# Designing a minibinder against a Panacea domain protein

The target is a Panacea domain-containing protein from an unclassified Psychrobacter.

Target sequence: MTTSAKVIANAFIERSHAESKPLSNMQLQKLVYIANGFCLALLDKPLYYEETYAWTYGPLIKPLYSSLMSYGSNNITSTIPISPYEDRIDLNEEKIINYVWSKYSDMSAYKLSDLTHQAGTPWDITWRNNDYGMIDNNVIADYYKTLINVITQQSN

Starting binder sequence: MPEFDSPQDRLDYIMDLLMEAAEAAKENPTDPFDLIAALAPDEPEGGESYDDRELREWLERELGLR

Co-folded model of the target and the binder:
């Protein structure tokens, strides 16, 4: 079952606290989006049920952003309250979150924004056709499958 | 790619490769998609805020907050 982006964000916030690596709202937006990309590519399902939209500075998950707006640009200090009816992260999703944390957690919001709205990214494809439009999960999946192939086949 | 007995074995193998690559990239970025991030500046001068009036106004309208 697919859960809320807020549950995924809390998994990153917990790691932020455990490792003393602060996160901002915008960093969290990009980490959750990237984790969704790997989930779509590796597990053939979305990581969260909310829609992802193209925004001026990259992909955005509106309900997640709204939940953290009060922080402004400040570091996130608390997990987001979650409905008891939200589904839990499973073991394979946890592995993906761990990978994304390991690779991307040290990147600034600026670098994560830059990485996720380059030419040819799912954001770029969407933005060029309909600025502020919804980013299709199939487009995201295709992009991250290509990225995984590059990462795992570089030695060739 | 090796042949795999199950989808889970394939996933585990790929995750191991991804994790190994991520550890190696901390010293030497080799992934073409990661090289762009390695070359980008960390932040613009005075750019600790990512609040965007345009984004805030757009989200407030979409969420009914005004």
């Amino acid at each position: 079952m697919t859960t809320s982006a807020k549950v995924i964000a809390n998994a990153f916030i917990e790691r932020s606290h455990a490792e003393s690596k602060p996160l901002s709202n915008m960093q969290l937006q990009k980490l959750v989006y990237i984790a969704n990309g790997f989930c779509l590519a590796l597990l053939d399902k979305p990581l969260y049920y909310e829609e992802t939209y193209a925004w001026t500075y990259g992909p955005l998950i509106k309900p997640l952003y709204s939940s953290l707006m009060s922080y402004g640009s400040n570091n996130i200090t608390s997990t987001i309250p979650i409905s008891p009816y939200e589904d839990r992260i499973d073991l394979n999703e946890e592995k993906i979150i761990n990978y994304v944390w390991s690779k991307y957690s040290d990147m600034s919001a600026y670098k994560l924004s830059d990485l996720t709205h380059q030419a040819g990214t799912p954001w770029d494809i969407t933005w060029r056709n309909n600025d502020y439009g919804m980013i299709d999960n199939n487009v995201i999946a295709d992009y991250y499958k290509t990225l995984i192939n590059v990462i795992t086949q570089q030695s060739n | 790619m090796p042949e795999f007995d199950s989808p889970q074995d394939r996933l585990d193998y790929i995750m191991d490769l991804l994790m190994e690559a991520a550890e190696a990239a901390k010293e030497n970025p080799t992934d073409p998609f990661d090289l762009i991030a390695a070359l980008a500046p960390d932040e613009p001068e005075g750019g600790e805020s990512y609040d965007d009036r345009e984004l805030r106004e757009w989200l407030e309208r979409e969420l009914g907050l005004r």

All structures and binding changes here are computational predictions, and none has been confirmed by measurement.

## Helix 1 and the loops

Q: The starting binder is our baseline, the best design so far. What do the loop mutations D31L and P44A do to it?

A: Predicted affinity stays about level, so the baseline stands. Leu31 trades aspartate's salt bridge to target Lys103 for packing against target Ile151 and Gln154, perhaps an even exchange. Ala44 rests on target Tyr110, as proline does.

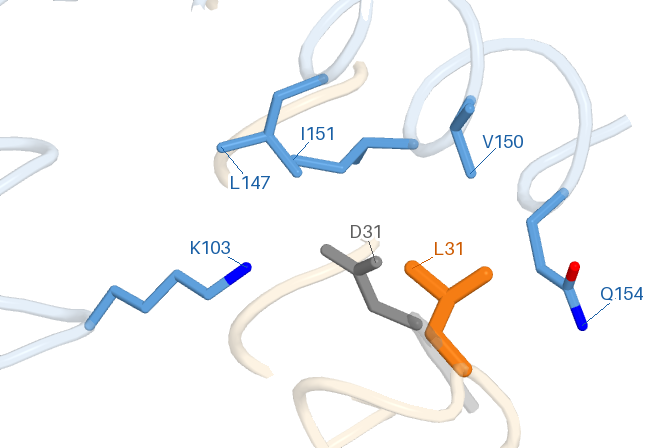
D31L beside target Lys103, Ile151 and Gln154, with the old side chain gray, the new one orange and target residues blue. The close-ups each come from a single predicted structure, whose polar contacts are dashed; the text goes by what most predictions agree on, which may be fewer bonds.

Q: How does a mutant with M15E in helix 1 and L59M in helix 3 fare?

A: It is predicted to bind far worse and is dropped. The model cannot place it reliably, leaving only the old contacts as clues. Met15 lies against target Lys95, Ile96 and Tyr99, and Leu59 against target Leu60, Lys62 and Tyr65. Burying glutamate's charge seems costlier than exchanging two hydrophobic residues, but the effects cannot be separated.

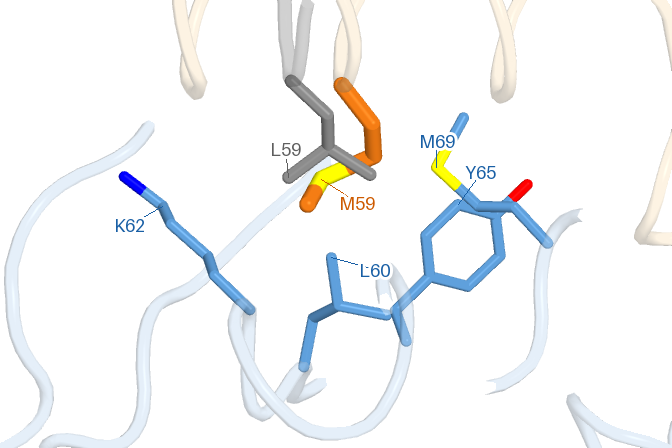
L59M with target Leu60, Lys62, Tyr65 and Met69.

Q: What about L11Q in helix 1 with D34N in helix 2?

A: This pair is expected to reduce affinity sharply, and it too is discarded without a trustworthy bound structure. Leu11 normally nestles against target Leu42, Leu43 and Asn92, a largely greasy patch that polar glutamine should suit poorly. Asparagine, meanwhile, lacks the charge behind Asp34's salt bridge to target Lys103. Either loss could matter.

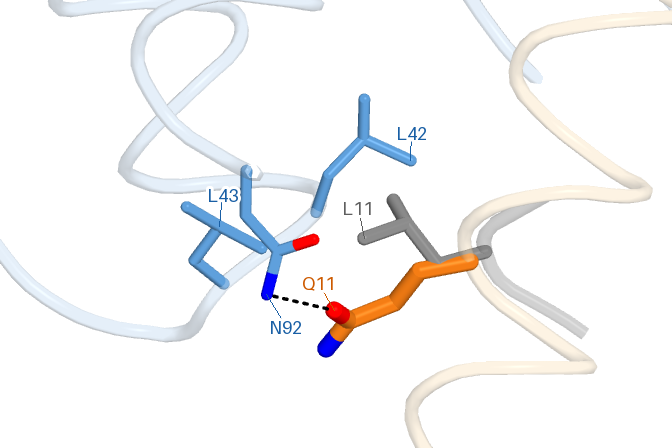
L11Q with target Leu42, Leu43 and Asn92.

Q: What happens with P41M in the loop after helix 2 and L55W in helix 3?

A: The mutant is less likely to bind, by the model, and is set aside. Position 41 moves from target Tyr110 to Gln118. The new tryptophan leaves leucine's site on target Trp55, Leu60 and Tyr65 for target Met26 and Tyr57. Binder Ala37 and Asp42 lose backbone hydrogen bonds, suggesting a shift that new helix 3 contacts do not repay.

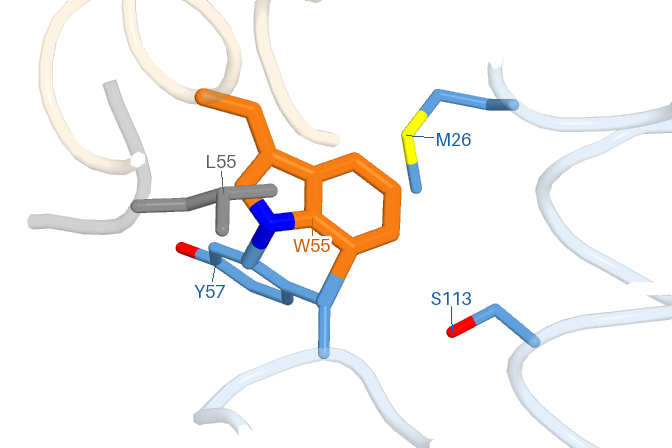
L55W near target Met26, Tyr57 and Ser113, with the old binder overlaid on the new pose.

## Helix 2 and its neighbours

Q: What comes of F33D in helix 2 together with Y50F in helix 3?

A: The mutant is predicted to bind better and becomes the baseline. Phe33 packs against target Tyr143, Leu147 and Val150, whereas Asp33 hydrogen-bonds to target Tyr104 and touches Leu115. Phe50 keeps tyrosine's contacts with target Met26 and Tyr110 and adds Tyr57, Ala109 and Ser113. A new polar bond and a snugger ring without its hydroxyl may both contribute.

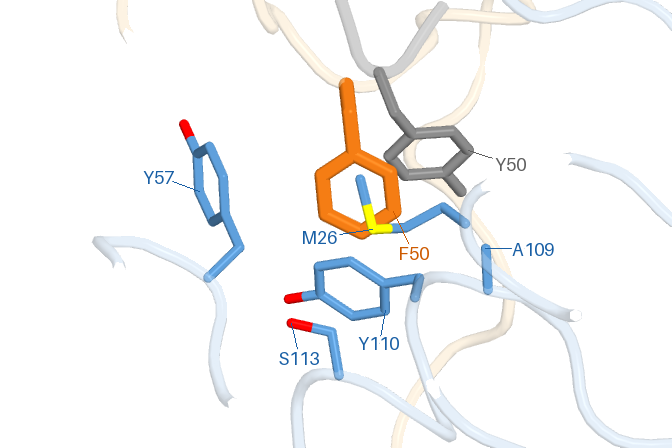
Y50F among target Met26, Tyr57, Ala109, Tyr110 and Ser113.

Q: How does this baseline respond to L17K in helix 1 and D31P just before helix 2?

A: Predicted affinity falls steeply, so neither mutation is kept. Lys17 only grazes target Thr152, where leucine packs. Pro31 gives up aspartate's contacts with target Lys103, Leu147 and Ile151, and binder Thr30 and Asp33 lose hydrogen bonds. Since D31L also removes the salt bridge and is tolerated, lost packing or proline's rigid backbone is a likelier explanation.

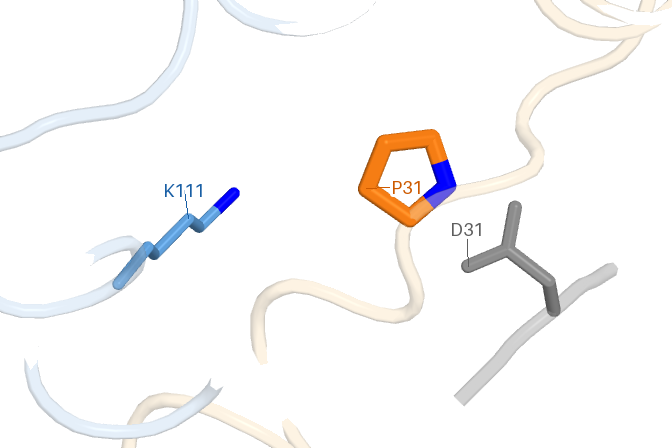
D31P and target Lys111, with the old binder overlaid on the new pose.

Q: What if M15R in helix 1 is paired with D52A in helix 3?

A: The model makes binding far less likely and finds no dependable pose, so the baseline stays. Alanine cannot reproduce Asp52's hydrogen bond to target Tyr65, and arginine brings charge to Met15's site on target Ile96 and Tyr99. Both charged replacements of Met15 accompany large predicted losses, which suggests a need for a hydrophobic residue, though neither is tested alone.

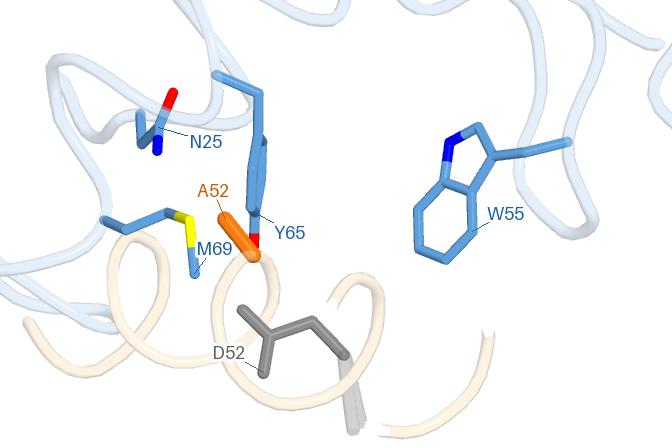
D52A near target Asn25, Trp55, Tyr65 and Met69, with the mutant overlaid on the earlier pose.

## Along helix 3

Q: What do L59F and E62P do at the far end of helix 3?

A: They are expected to leave affinity much as it is, and are not adopted. Phe59 keeps leucine's packing on target Lys62 and Tyr65 but loses target Leu60. Binder Glu62 only brushes target Lys62 in this baseline, so proline's lack of contact probably costs little.

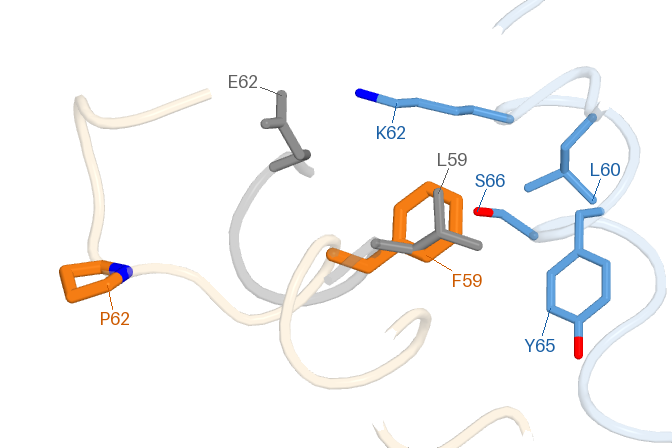
L59F and E62P with target Leu60, Lys62, Tyr65 and Ser66.

Q: And D33F, restoring the original helix 2 residue, combined with L59E?

A: This mutant is predicted to bind worse and is rejected. Phe33 touches target Leu147 but forfeits the hydrogen bond to target Tyr104. Glu59 abandons leucine's packing site and merely skims target Met69. The result fits a preference for aspartate at 33 and a nonpolar residue at 59, without isolating either.

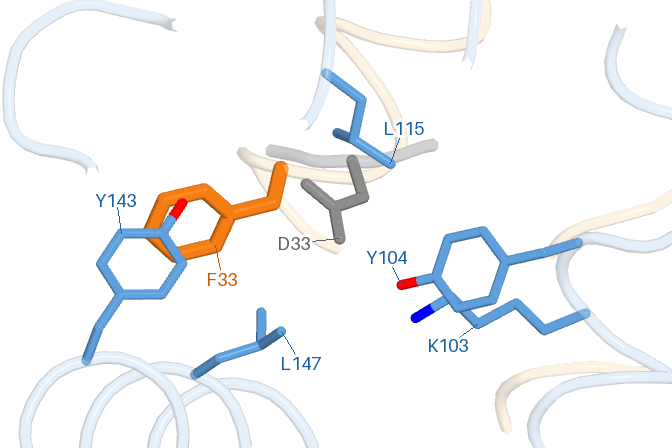
D33F among target Lys103, Tyr104, Leu115, Tyr143 and Leu147.

Q: Does M19H in helix 1, with E62Q in helix 3, change anything?

A: The mutant is about as likely to bind, by the model, and the baseline holds. His19 loses methionine's contact with target Ser102 but still lies on target Tyr99, which may be enough. Gln62 makes no lasting contact, where glutamate has very little to lose.

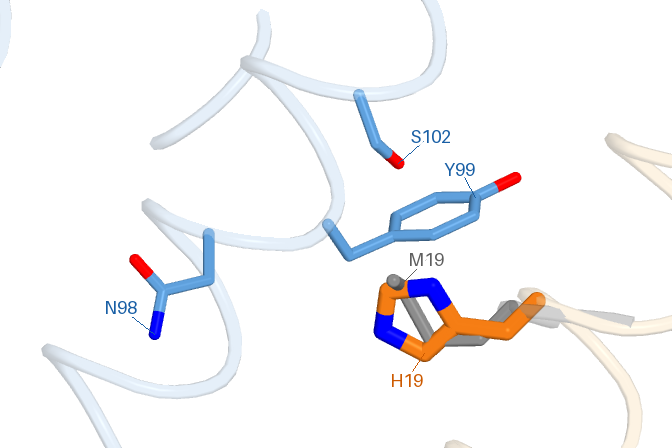
M19H beside target Asn98, Tyr99 and Ser102.

Q: What follows from Y13A in helix 1 and D52E in helix 3?

A: No real change in affinity is predicted, and neither is carried forward. Position 13 has no stable contact with the target as tyrosine or alanine. Glu52 loses aspartate's packing on target Tyr65 but preserves the hydrogen bond, so the longer acid appears an adequate substitute.

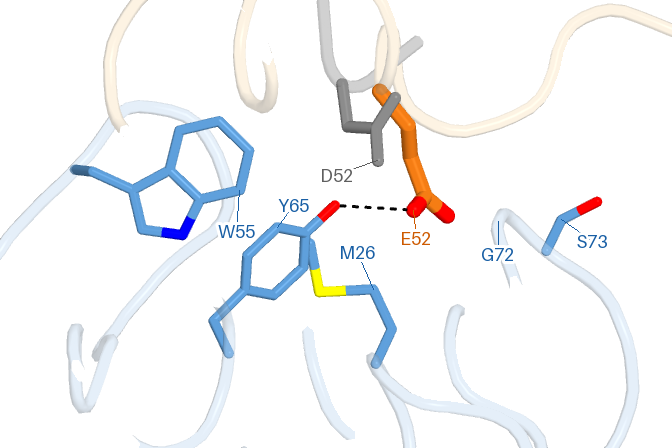
D52E near target Met26, Trp55, Tyr65, Gly72 and Ser73.

Q: How about A40Q in the loop after helix 2, plus L55V?

A: The mutant is predicted to bind about equally well, leaving the baseline in place. Position 40 only skirts target Lys111 and Asp114 with either side chain. The smaller Val55 still reaches target Trp55 and Tyr65, so leucine's contact with target Leu60 seems dispensable.

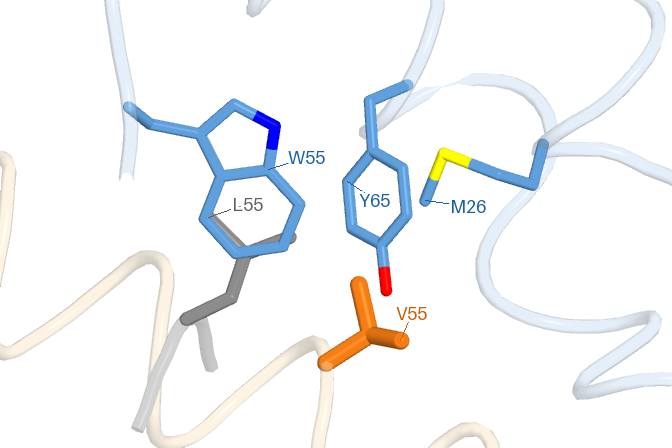
L55V with target Met26, Trp55 and Tyr65, the old binder overlaid on the new pose.

Q: What is the effect of D51E and L55R, both in helix 3?

A: They are expected to enhance affinity greatly, and this mutant becomes the baseline. Asp51 hardly reaches target Tyr57, while the longer Glu51 hydrogen-bonds to target Ser24 and packs against target Met26, Ser73 and Ala109. Arg55 replaces leucine's packing with a hydrogen bond to target Tyr65 involving the backbone.

Binder Glu54 also gains a salt bridge to target Lys30, while binder Asp52 loses its bond to target Tyr65. The helix appears to settle differently, and neither mutation can claim sole credit.

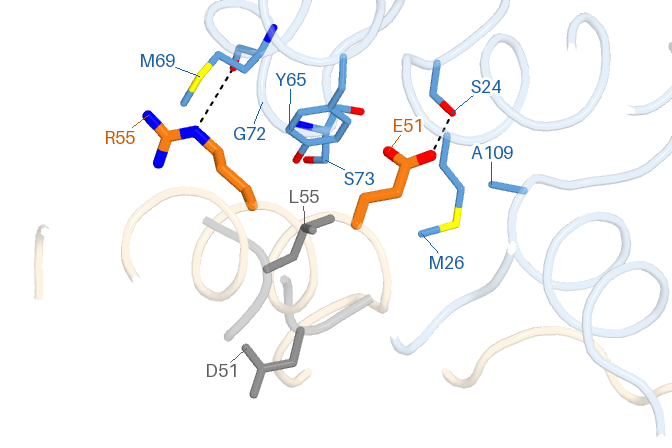
L55R and D51E near target Ser24, Met26, Tyr65 and Ser73, with the old binder overlaid on the new pose.

Q: Where do E54A and W58F take the same helix?

A: The mutant is more likely to bind, by the model, and takes over as baseline. Ala54 gives up the salt bridge to target Lys30 and retains only its packing on target Met26. Phe58 touches the same target residues as tryptophan: Trp55, Leu60, Lys62, Tyr65, Ser66 and Met69.

These contacts alone do not explain the gain. Smaller side chains may let the binder seat better, as binder Ala40 gains a backbone hydrogen bond to target Lys111.

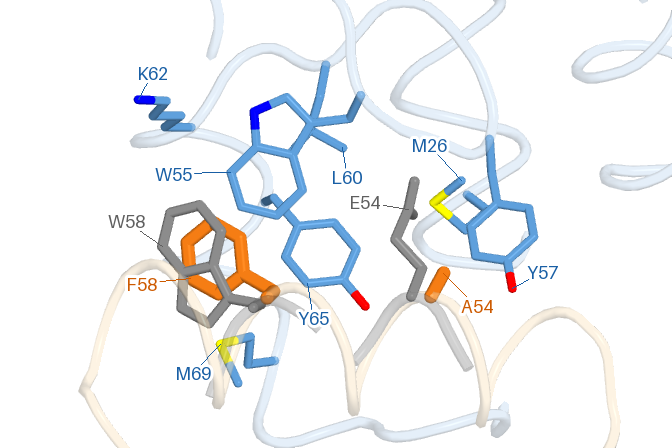
W58F and E54A among target Met26, Trp55, Leu60, Lys62, Tyr65 and Met69.

## Helix 2 and the following loop

Q: What results from D33E in helix 2 and E57Q in helix 3?

A: The pair is expected to reduce affinity and is not kept. Glu33 retains the hydrogen bond to target Tyr104 and adds contact with target Leu147, though binder Thr30 loses its bond to target Gln154. Gln57 loses glutamate's hydrogen bonds to target Thr56 and Tyr132 and barely meets the surface. That is the more visible loss, but lengthening residue 33 may also disturb its neighbours.

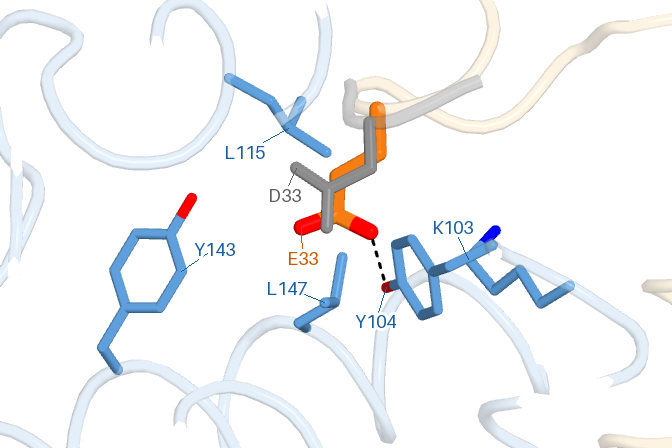
D33E with target Lys103, Tyr104, Leu115, Tyr143 and Leu147.

Q: What do E43P in the loop and D52E in helix 3 bring?

A: The mutant is predicted to bind worse, so the baseline remains. Pro43 packs on target Tyr110 as glutamate does, and either acid at 52 just grazes target Ser73. However, binder Ala40 and Asp42 lose their hydrogen bond and salt bridge to target Lys111. D52E is tolerated in an earlier baseline, so proline reshaping the loop is the likelier cause.

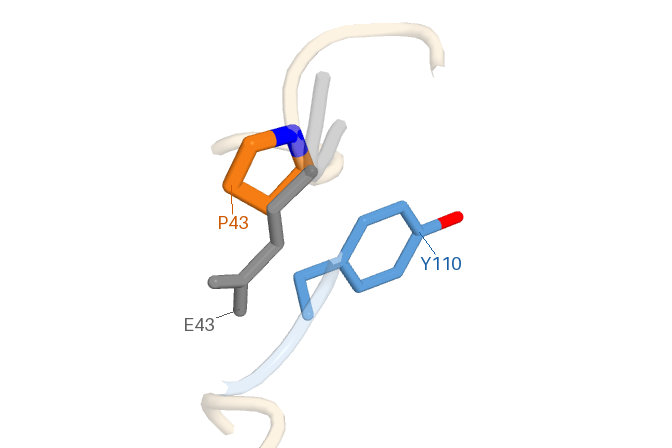
E43P beside target Tyr110.

## What the target wants

The best design carries F33D, Y50F, D51E, E54A, L55R and W58F, and is predicted to bind far better than the starting binder.

Final sequence: MPEFDSPQDRLDYIMDLLMEAAEAAKENPTDPDDLIAALAPDEPEGGESFEDRARREFLERELGLR

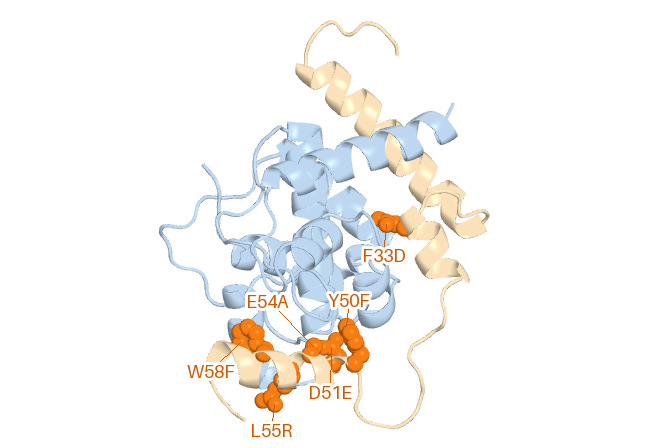
The final complex, with the target pale blue, the binder pale orange and side chains that differ from the start as orange spheres.

Because the mutations come in pairs, preferences at single positions are inferences. On helix 1, the predictions favor hydrophobic Leu11, Met15 and Leu17, facing target Leu42, Tyr99 and Thr152 respectively. Around helix 2 they favor acids: Asp33 for target Tyr104, Asp34 for target Lys103 and Asp42 for target Lys111.

On helix 3, they favor phenylalanine at 50 and 58 for broad packing, a small residue at 54 and a nonpolar one at 59. Polar anchors complete this face: Glu51 for target Ser24, Arg55 for target Tyr65, and Glu57 for target Thr56 and Tyr132.

Binder positions 13, 19, 40, 44 and 62 appear tolerant of the changes tried. The predictions argue against polar or charged residues at 11, 15 and 17, an acid at 59, removing the charge at 34 or 57, tryptophan at 55, and proline at loop positions 31 and 43.